Client: The target is the protein-export chaperone SecB from Pseudomonadota.

Target sequence: MTDATQKKEEHAMFNIVGQFAKDISLECAVPPFAKESEGLNMQMDVGIGVRPLDKEEGAHEVVLKLRGEAKNKEEVSCYLAEVEYAGVFQVKNVTDEQLTPLLSIDGAALLFPFARQVLMNLISDAGYRAPMIAPVNFHAMYVQAQQSKEAKTA

Starting minibinder: GEVILNEEEFKKEYKKAVEEVNKAQAKLGARIKIPEVLGDFPLRLRFPYEEDGKNYLLIIEIRVIPRKAKKGIEYRFAPLIEVKELPN

Here is the predicted structure of the unmutated complex.
Amino acid sequence: MTDATQKKEEHAMFNIVGQFAKDISLECAVPPFAKESEGLNMQMDVGIGVRPLDKEEGAHEVVLKLRGEAKNKEEVSCYLAEVEYAGVFQVKNVTDEQLTPLLSIDGAALLFPFARQVLMNLISDAGYRAPMIAPVNFHAMYVQAQQSKEAKTA
Amino acid sequence: GEVILNEEEFKKEYKKAVEEVNKAQAKLGARIKIPEVLGDFPLRLRFPYEEDGKNYLLIIEIRVIPRKAKKGIEYRFAPLIEVKELPN
Repeated sequence: MTDATQKKEEHAMFNIVGQFAKDISLECAVPPFAKESEGLNMQMDVGIGVRPLDKEEGAHEVVLKLRGEAKNKEEVSCYLAEVEYAGVFQVKNVTDEQLTPLLSIDGAALLFPFARQVLMNLISDAGYRAPMIAPVNFHAMYVQAQQSKEAKTA
Repeated sequence: GEVILNEEEFKKEYKKAVEEVNKAQAKLGARIKIPEVLGDFPLRLRFPYEEDGKNYLLIIEIRVIPRKAKKGIEYRFAPLIEVKELPN
């Protein structure tokens, strides 16, 4: 009876407590005003990193790694932009099985609009036309990553 | 080179570095916003340009690493603005 009364408010907790850019990099192989920089197509790769920061406080870092490479019609790389954008999340009262997908799906999805804006601003502020960046389905990415791990062990 | 600064020195030196970065990029028509002070933070920008028939690369790097010290926080701070001539 006393133990149950003292524990009635133990709810799952998932909060962002800070966010920041960890890495911003731009290499311009072809200047933005050059004719060769017209009609660029940017392909973006997305990576997710997760690591614990403080076990007692339930603090974890999620890092989105955005890599945008733009090529012209001749397949020449005109710029390479990279952004690593991090969020610190406090997570309590979840199972170990719930933790990784919560950070890798919900955490990543929360950070993505901010990381995308940093990447777009980096490119446009350098003088290139701002790229079109499609939404990312982080749930699908997580499922695909789990399937790849199962295939490797088979 | 790399210097170790307290918080007041770091704020002053970071502001100076940002001003120099903004001057350097503006000469090439760029206006990339340099973020305010964060935790660990590298910035790496590379701009090719041509002048007097020669090719150059403007390299801008800023690195900030905060560390605990006896009297609060120290900052390892390494700003770099460099121009390299490229092979033709």

Consultant: All the structures and binding effects we discuss are computed predictions, and none has been measured.

Client: The first step is F47W in the binder. How does it compare with the starting design, our reference?

Consultant: It is predicted to be deleterious. F47, on the binder's second strand, rests against target C28, but with tryptophan there is no reliable model of the complex. The larger ring may not fit the space available, and the reference stays.

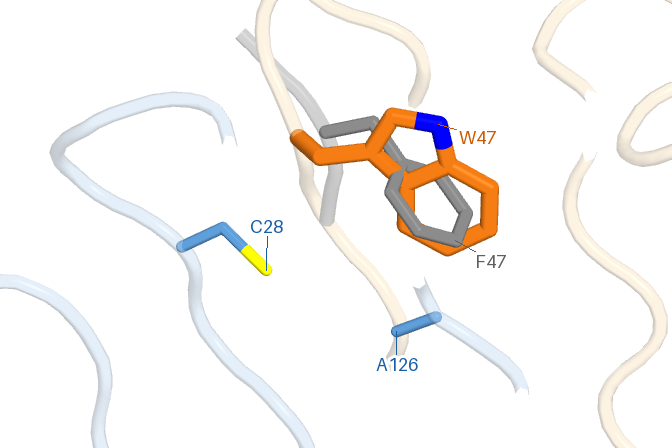
F47W near target C28 and A126, with the old side chain in gray, the new one in orange and target residues in blue. Only one of the repeated predictions is pictured each time, with dashes for its possible hydrogen bonds; the text counts only contacts that most of the models share.

Client: What about L38I together with L45I?

Consultant: The prediction is deleterious. Binder L38, in a loop, grazes target F20, while L45, on the second strand, lightly touches target L26 and L122. With both isoleucines, the binder's placement becomes uncertain. Branching closer to the backbone could disturb the fit, though either mutation might be responsible.

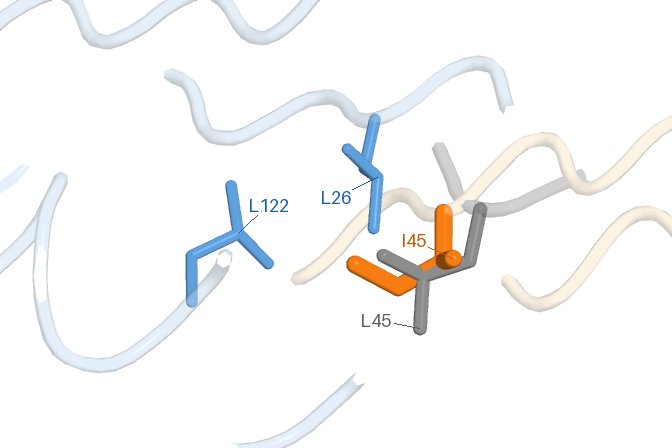
L45I beside target L26 and L122.

Client: And A26S with P48R?

Consultant: That pair is predicted to be strongly beneficial and becomes the reference. Binder position 26, in the first helix, makes no lasting target contact either way. On the second strand, P48 lies against target C28 and P31, whereas R48 forms a backbone hydrogen bond with C28 and touches A29. Proline lacks an amide hydrogen, so replacing it plausibly extends the pairing between binder and target strands. A contribution from A26S cannot be excluded.

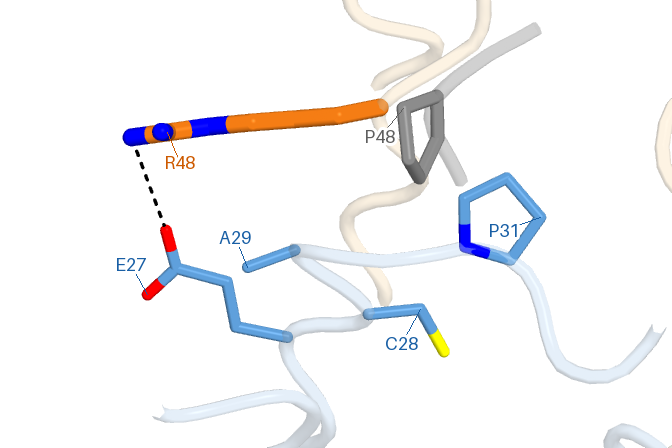
P48R with target E27, C28, A29 and P31.

Client: What happens with F41I and F47Y?

Consultant: They are predicted to be strongly deleterious. In the reference, these phenylalanines of the binder's second strand contact target I24 and C28, respectively, and the variant has no dependable bound arrangement. Losing one ring or adding a polar hydroxyl to the other could spoil the hydrophobic fit.

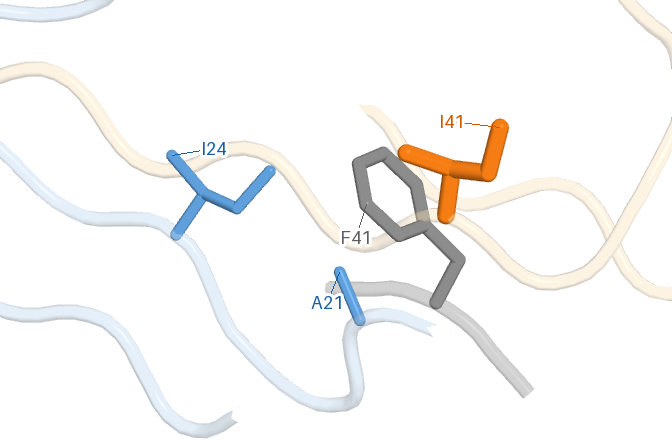
F41I near target A21 and I24.

Client: Suppose position 41 changes alone, to give F41D.

Consultant: A strongly deleterious effect is predicted. The contact with target I24 gives way to a complex that cannot be modelled with confidence. Aspartate is short and charged, probably a poor partner for that hydrocarbon side chain, and this time the loss belongs to position 41 alone.

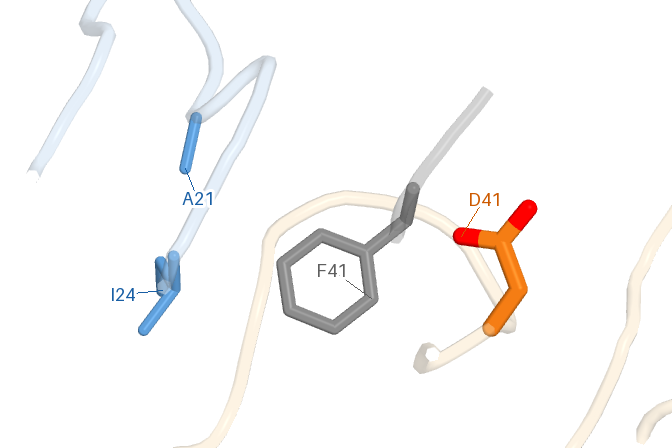
F41D, laid onto the reference pose, near target A21 and I24.

Client: How do G1S and A30V fare?

Consultant: Together they are predicted to be strongly deleterious. Binder position 1 has no stable target contact before or after. In the loop, A30 just brushes the target helix at D125 and A126, and V30 sits more firmly against A126. However, binder R31 no longer nestles against D125, and K33 loses its salt bridge to it. Valine may nudge the loop out of place, although G1S is not tested separately.

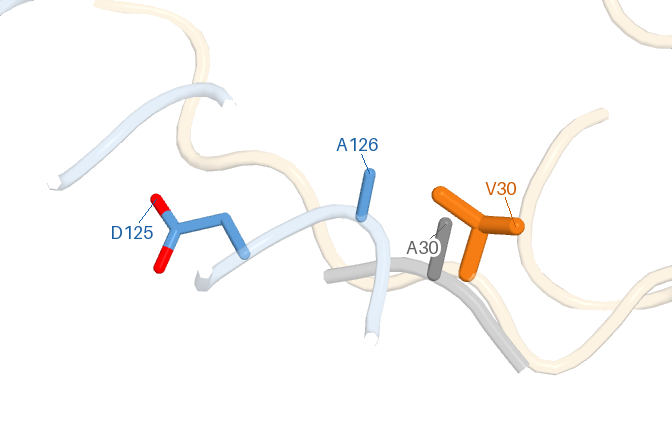
A30V beside target D125 and A126.

Client: What does K33F do?

Consultant: It is predicted to be strongly deleterious. K33, in the same binder loop, forms a salt bridge with target D125, while the phenylalanine variant has no trustworthy docked position. A bulky aromatic ring may be hard to accommodate here. This step alone does not show that the charge is needed.

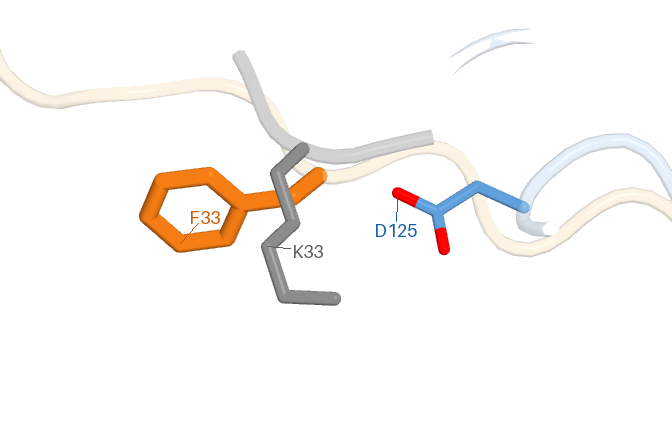
K33F near target D125.

Client: Next, E50R with L80I?

Consultant: The predicted effect is neutral, so the reference stands. These positions, on the binder's second and fourth strands, make no persistent target contact in either form. Binder R31 stops leaning against target D125, apparently at little cost.

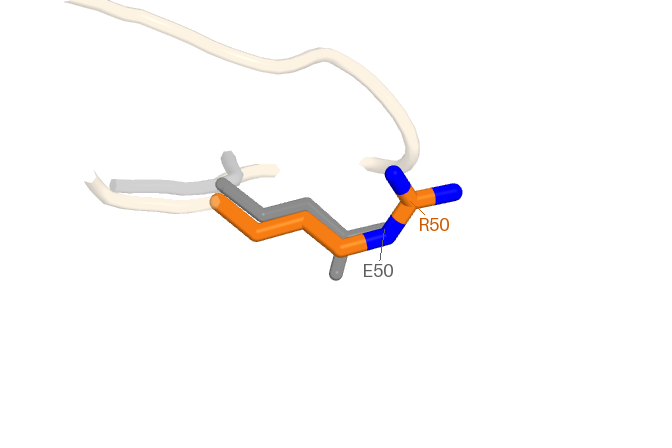
E50R, with no target residue close enough to be drawn.

Client: And R31K combined with L38A?

Consultant: This step is predicted to be beneficial, and both mutations join the reference. Binder K31 keeps arginine's backbone hydrogen bond and close contact with target D125, along with its positive charge. Loop position 38 has no sustained target contact here, as leucine or alanine. The contacts therefore do not explain the gain.

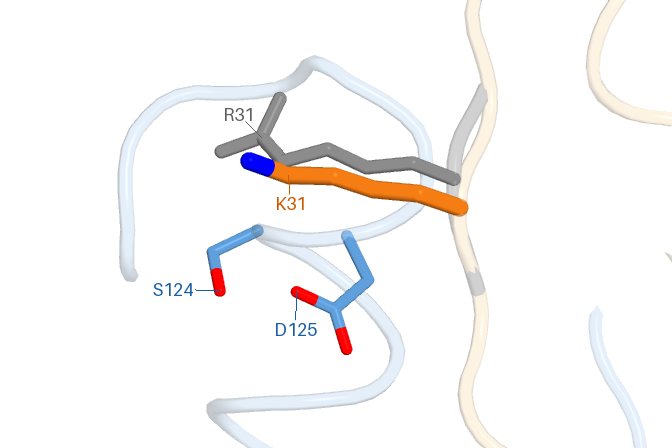
R31K beside target S124 and D125.

Client: What about E61K?

Consultant: It comes out as deleterious in the predictions. Neither residue at this position on the binder's third strand engages the target consistently. Reversing the charge might affect the binder's own fold or its overall electrostatics, but the contacts offer no explanation.

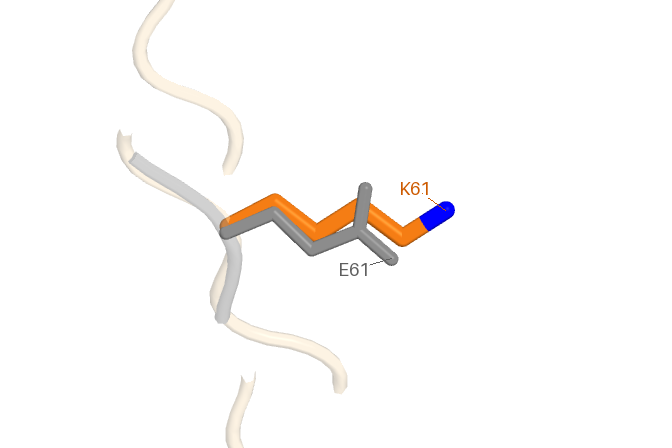
E61K, with no target residue near enough to be shown.

Client: How does the binder respond to R46F and F47L?

Consultant: The pair is predicted to be strongly deleterious. Binder R46 makes backbone hydrogen bonds with target L26 and C28 and lies alongside E27, while F47 touches C28. The variant yields no credible bound structure. Phenylalanine may suit the acidic E27 poorly, and leucine may fit less well than the ring it replaces, but their effects cannot be separated.

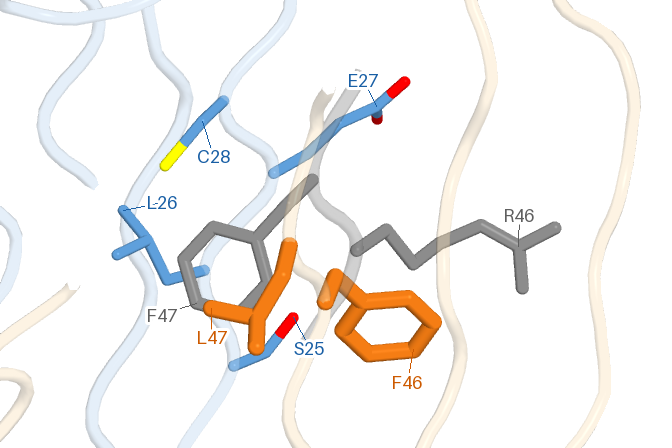
R46F and F47L, laid onto the reference pose, with target S25, L26, E27 and C28.

Client: What if the loop takes P35K and A38Y?

Consultant: The predicted result is strongly deleterious. Binder P35 rests on target I24, and A38 has no regular target contact. After the mutations, it is unclear where the binder sits. Exchanging a rigid, nonpolar proline for flexible, charged lysine could unsettle the loop, or tyrosine could crowd it.

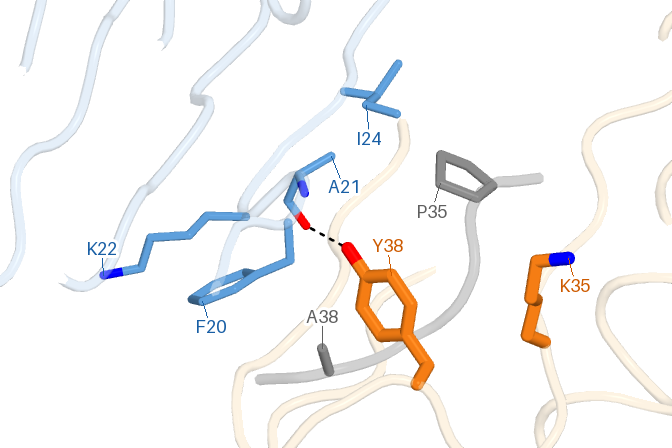
P35K and A38Y near target F20, A21, K22 and I24.

Client: And P42R?

Consultant: It is predicted to be strongly beneficial and is carried into the reference. P42, on the binder's second strand, already has a backbone hydrogen bond with target I24. R42 keeps it, adds backbone bonding to K22 and lies against D23. Nearby, binder F41 gains contact with K22, and R44 gains a hydrogen bond involving the backbone with target S25. As at position 48, replacing proline supplies an amide hydrogen that probably lengthens the strand pairing. A positive side chain may also suit the acidic D23.

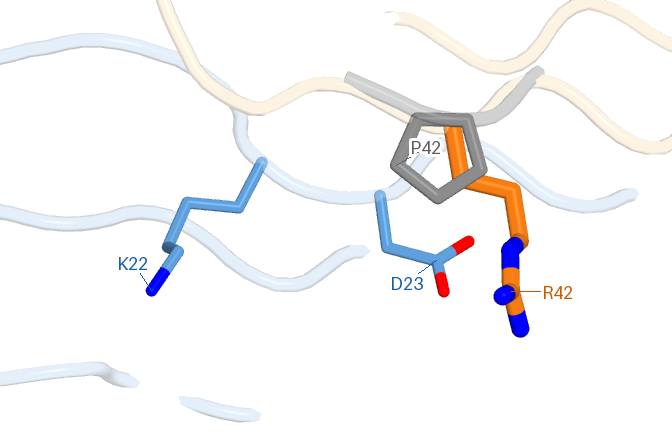
P42R beside target K22 and D23.

Client: What comes of L45A?

Consultant: The predictions rate it deleterious. Binder L45 only skims target L26 and L122, and alanine keeps just the faint touch on L26. Other contacts disappear too: binder I32 with target A126, P35 with I24, and D40 with K22. This suggests that the leucine supports the surrounding interface despite its slight direct contact.

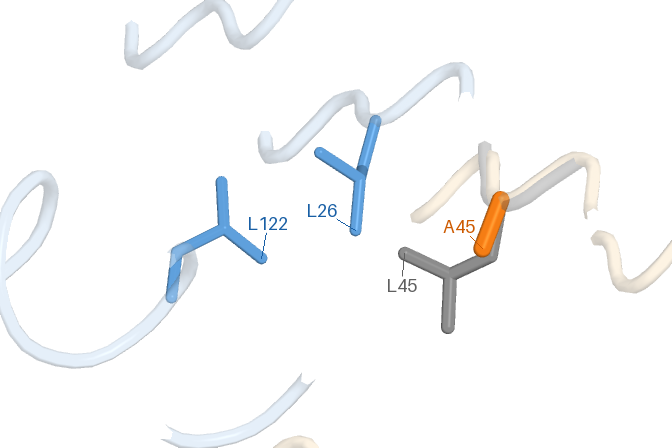
L45A near target L26 and L122.

Client: How about L45G with F47L?

Consultant: That combination is predicted to be strongly deleterious. Binder G45 also loses target L122, although L47 keeps the contact with C28 and adds L26. Binder R42 gains a salt bridge with target D23, but D40 loses its close contact with K22, and R44 its hydrogen bond to S25. Given L45A, removing the side chain at 45 is a likely contributor, and glycine also tends to destabilize strands. F47L may add to the cost.

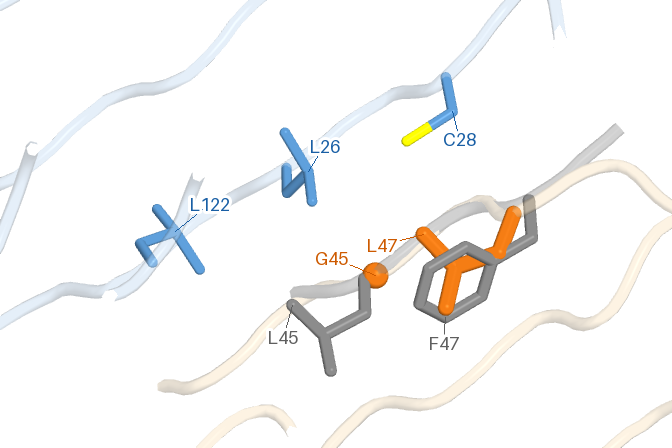
L45G and F47L with target L26, C28 and L122.

Client: And L43K with R44L?

Consultant: Their predicted effect is strongly deleterious. Binder K43 still touches target I24, but brings a charge to a hydrophobic contact. L44 retains backbone bonding with target I24 and L26, yet loses arginine's salt bridge with D23 and its interactions with S25. Binder R42 picks up a salt bridge to D23, while F41 pulls away from I24 and D40 from K22. The mutations swap charged and nonpolar positions along the strand, which probably mismatches the target surface.

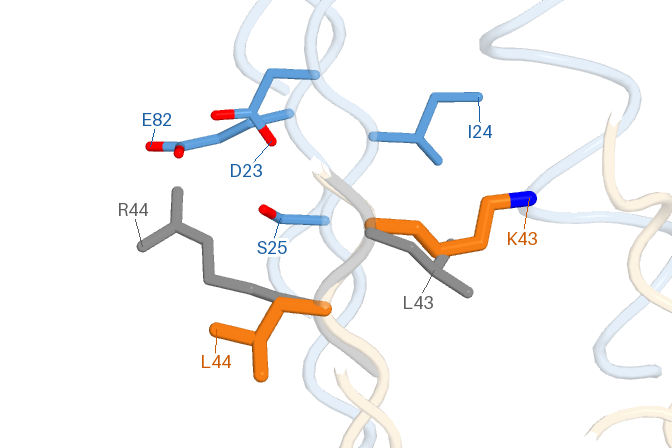
L43K and R44L with target D23, I24, S25 and E82.

Client: What do K33L and R46Q do together?

Consultant: They are predicted to be neutral, leaving the reference unchanged. Binder L33 trades the salt bridge with target D125 for a glancing contact. Q46 preserves the backbone bonds with target L26 and C28 and the contact with E27. Unless the effects cancel, neither positive charge is essential. The loss with K33F then more likely reflects the ring than the missing salt bridge.

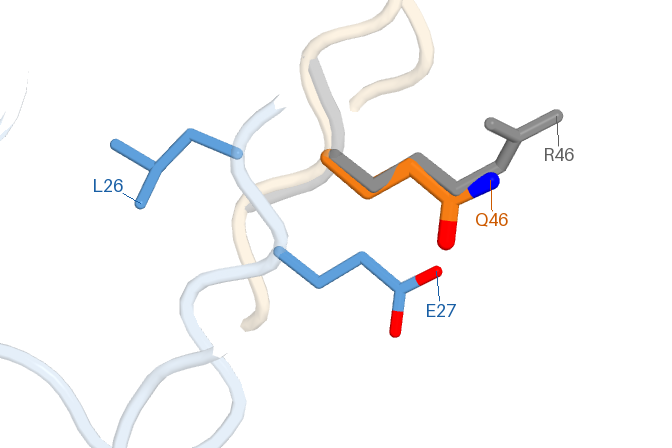
R46Q beside target L26 and E27.

Client: Which design is best overall?

Consultant: The one carrying A26S, R31K, L38A, P42R and P48R. It is predicted to bind far better than the starting design, and its interface is modelled with confidence.

Final sequence: GEVILNEEEFKKEYKKAVEEVNKAQSKLGAKIKIPEVAGDFRLRLRFRYEEDGKNYLLIIEIRVIPRKAKKGIEYRFAPLIEVKELPN

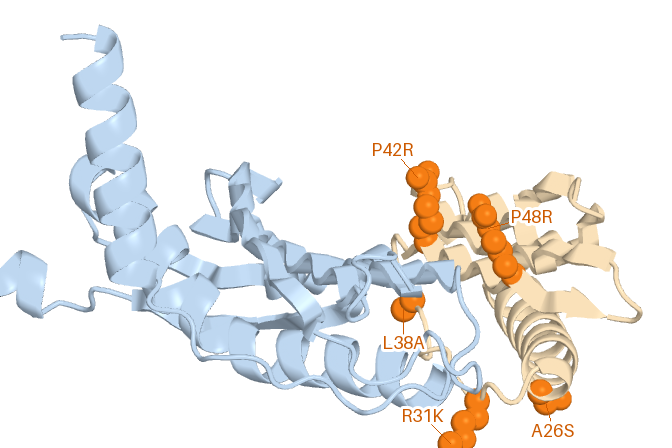
The whole final complex, with the target in pale blue, the binder in pale orange and side chains that differ from the start as orange spheres.

Client: So what does this target want from a binder?

Consultant: The predictions favor a binder strand that pairs with target residues K22 to C28 through backbone hydrogen bonds from positions 42, 44, 46 and 48. Arginine is preferred to proline at 42 and, less certainly, at 48, though other residues with an amide hydrogen might serve. Long polar side chains suit this face: arginine at 42 and 44 near target D23, and arginine or glutamine at 46 beside E27.

The alternating positions favor hydrophobic residues: binder F41 and L43 against target I24, L45 near L26 and L122, and F47 against C28. In the binder loop, the favored arrangement has I32 against the target helix at L122, D125 and A126, K31 bonded to the backbone of D125, P35 on I24 and D40 paired with K22. The salt bridge from binder K33 appears optional.

The predictions argue against aspartate at 41, shrinking L45, tryptophan at 47, phenylalanine at 33 and, away from the interface, lysine at 61. On the weaker evidence of paired mutations, they also discourage extra bulk at 30 or 38 and swapping the strand's charged and hydrophobic positions.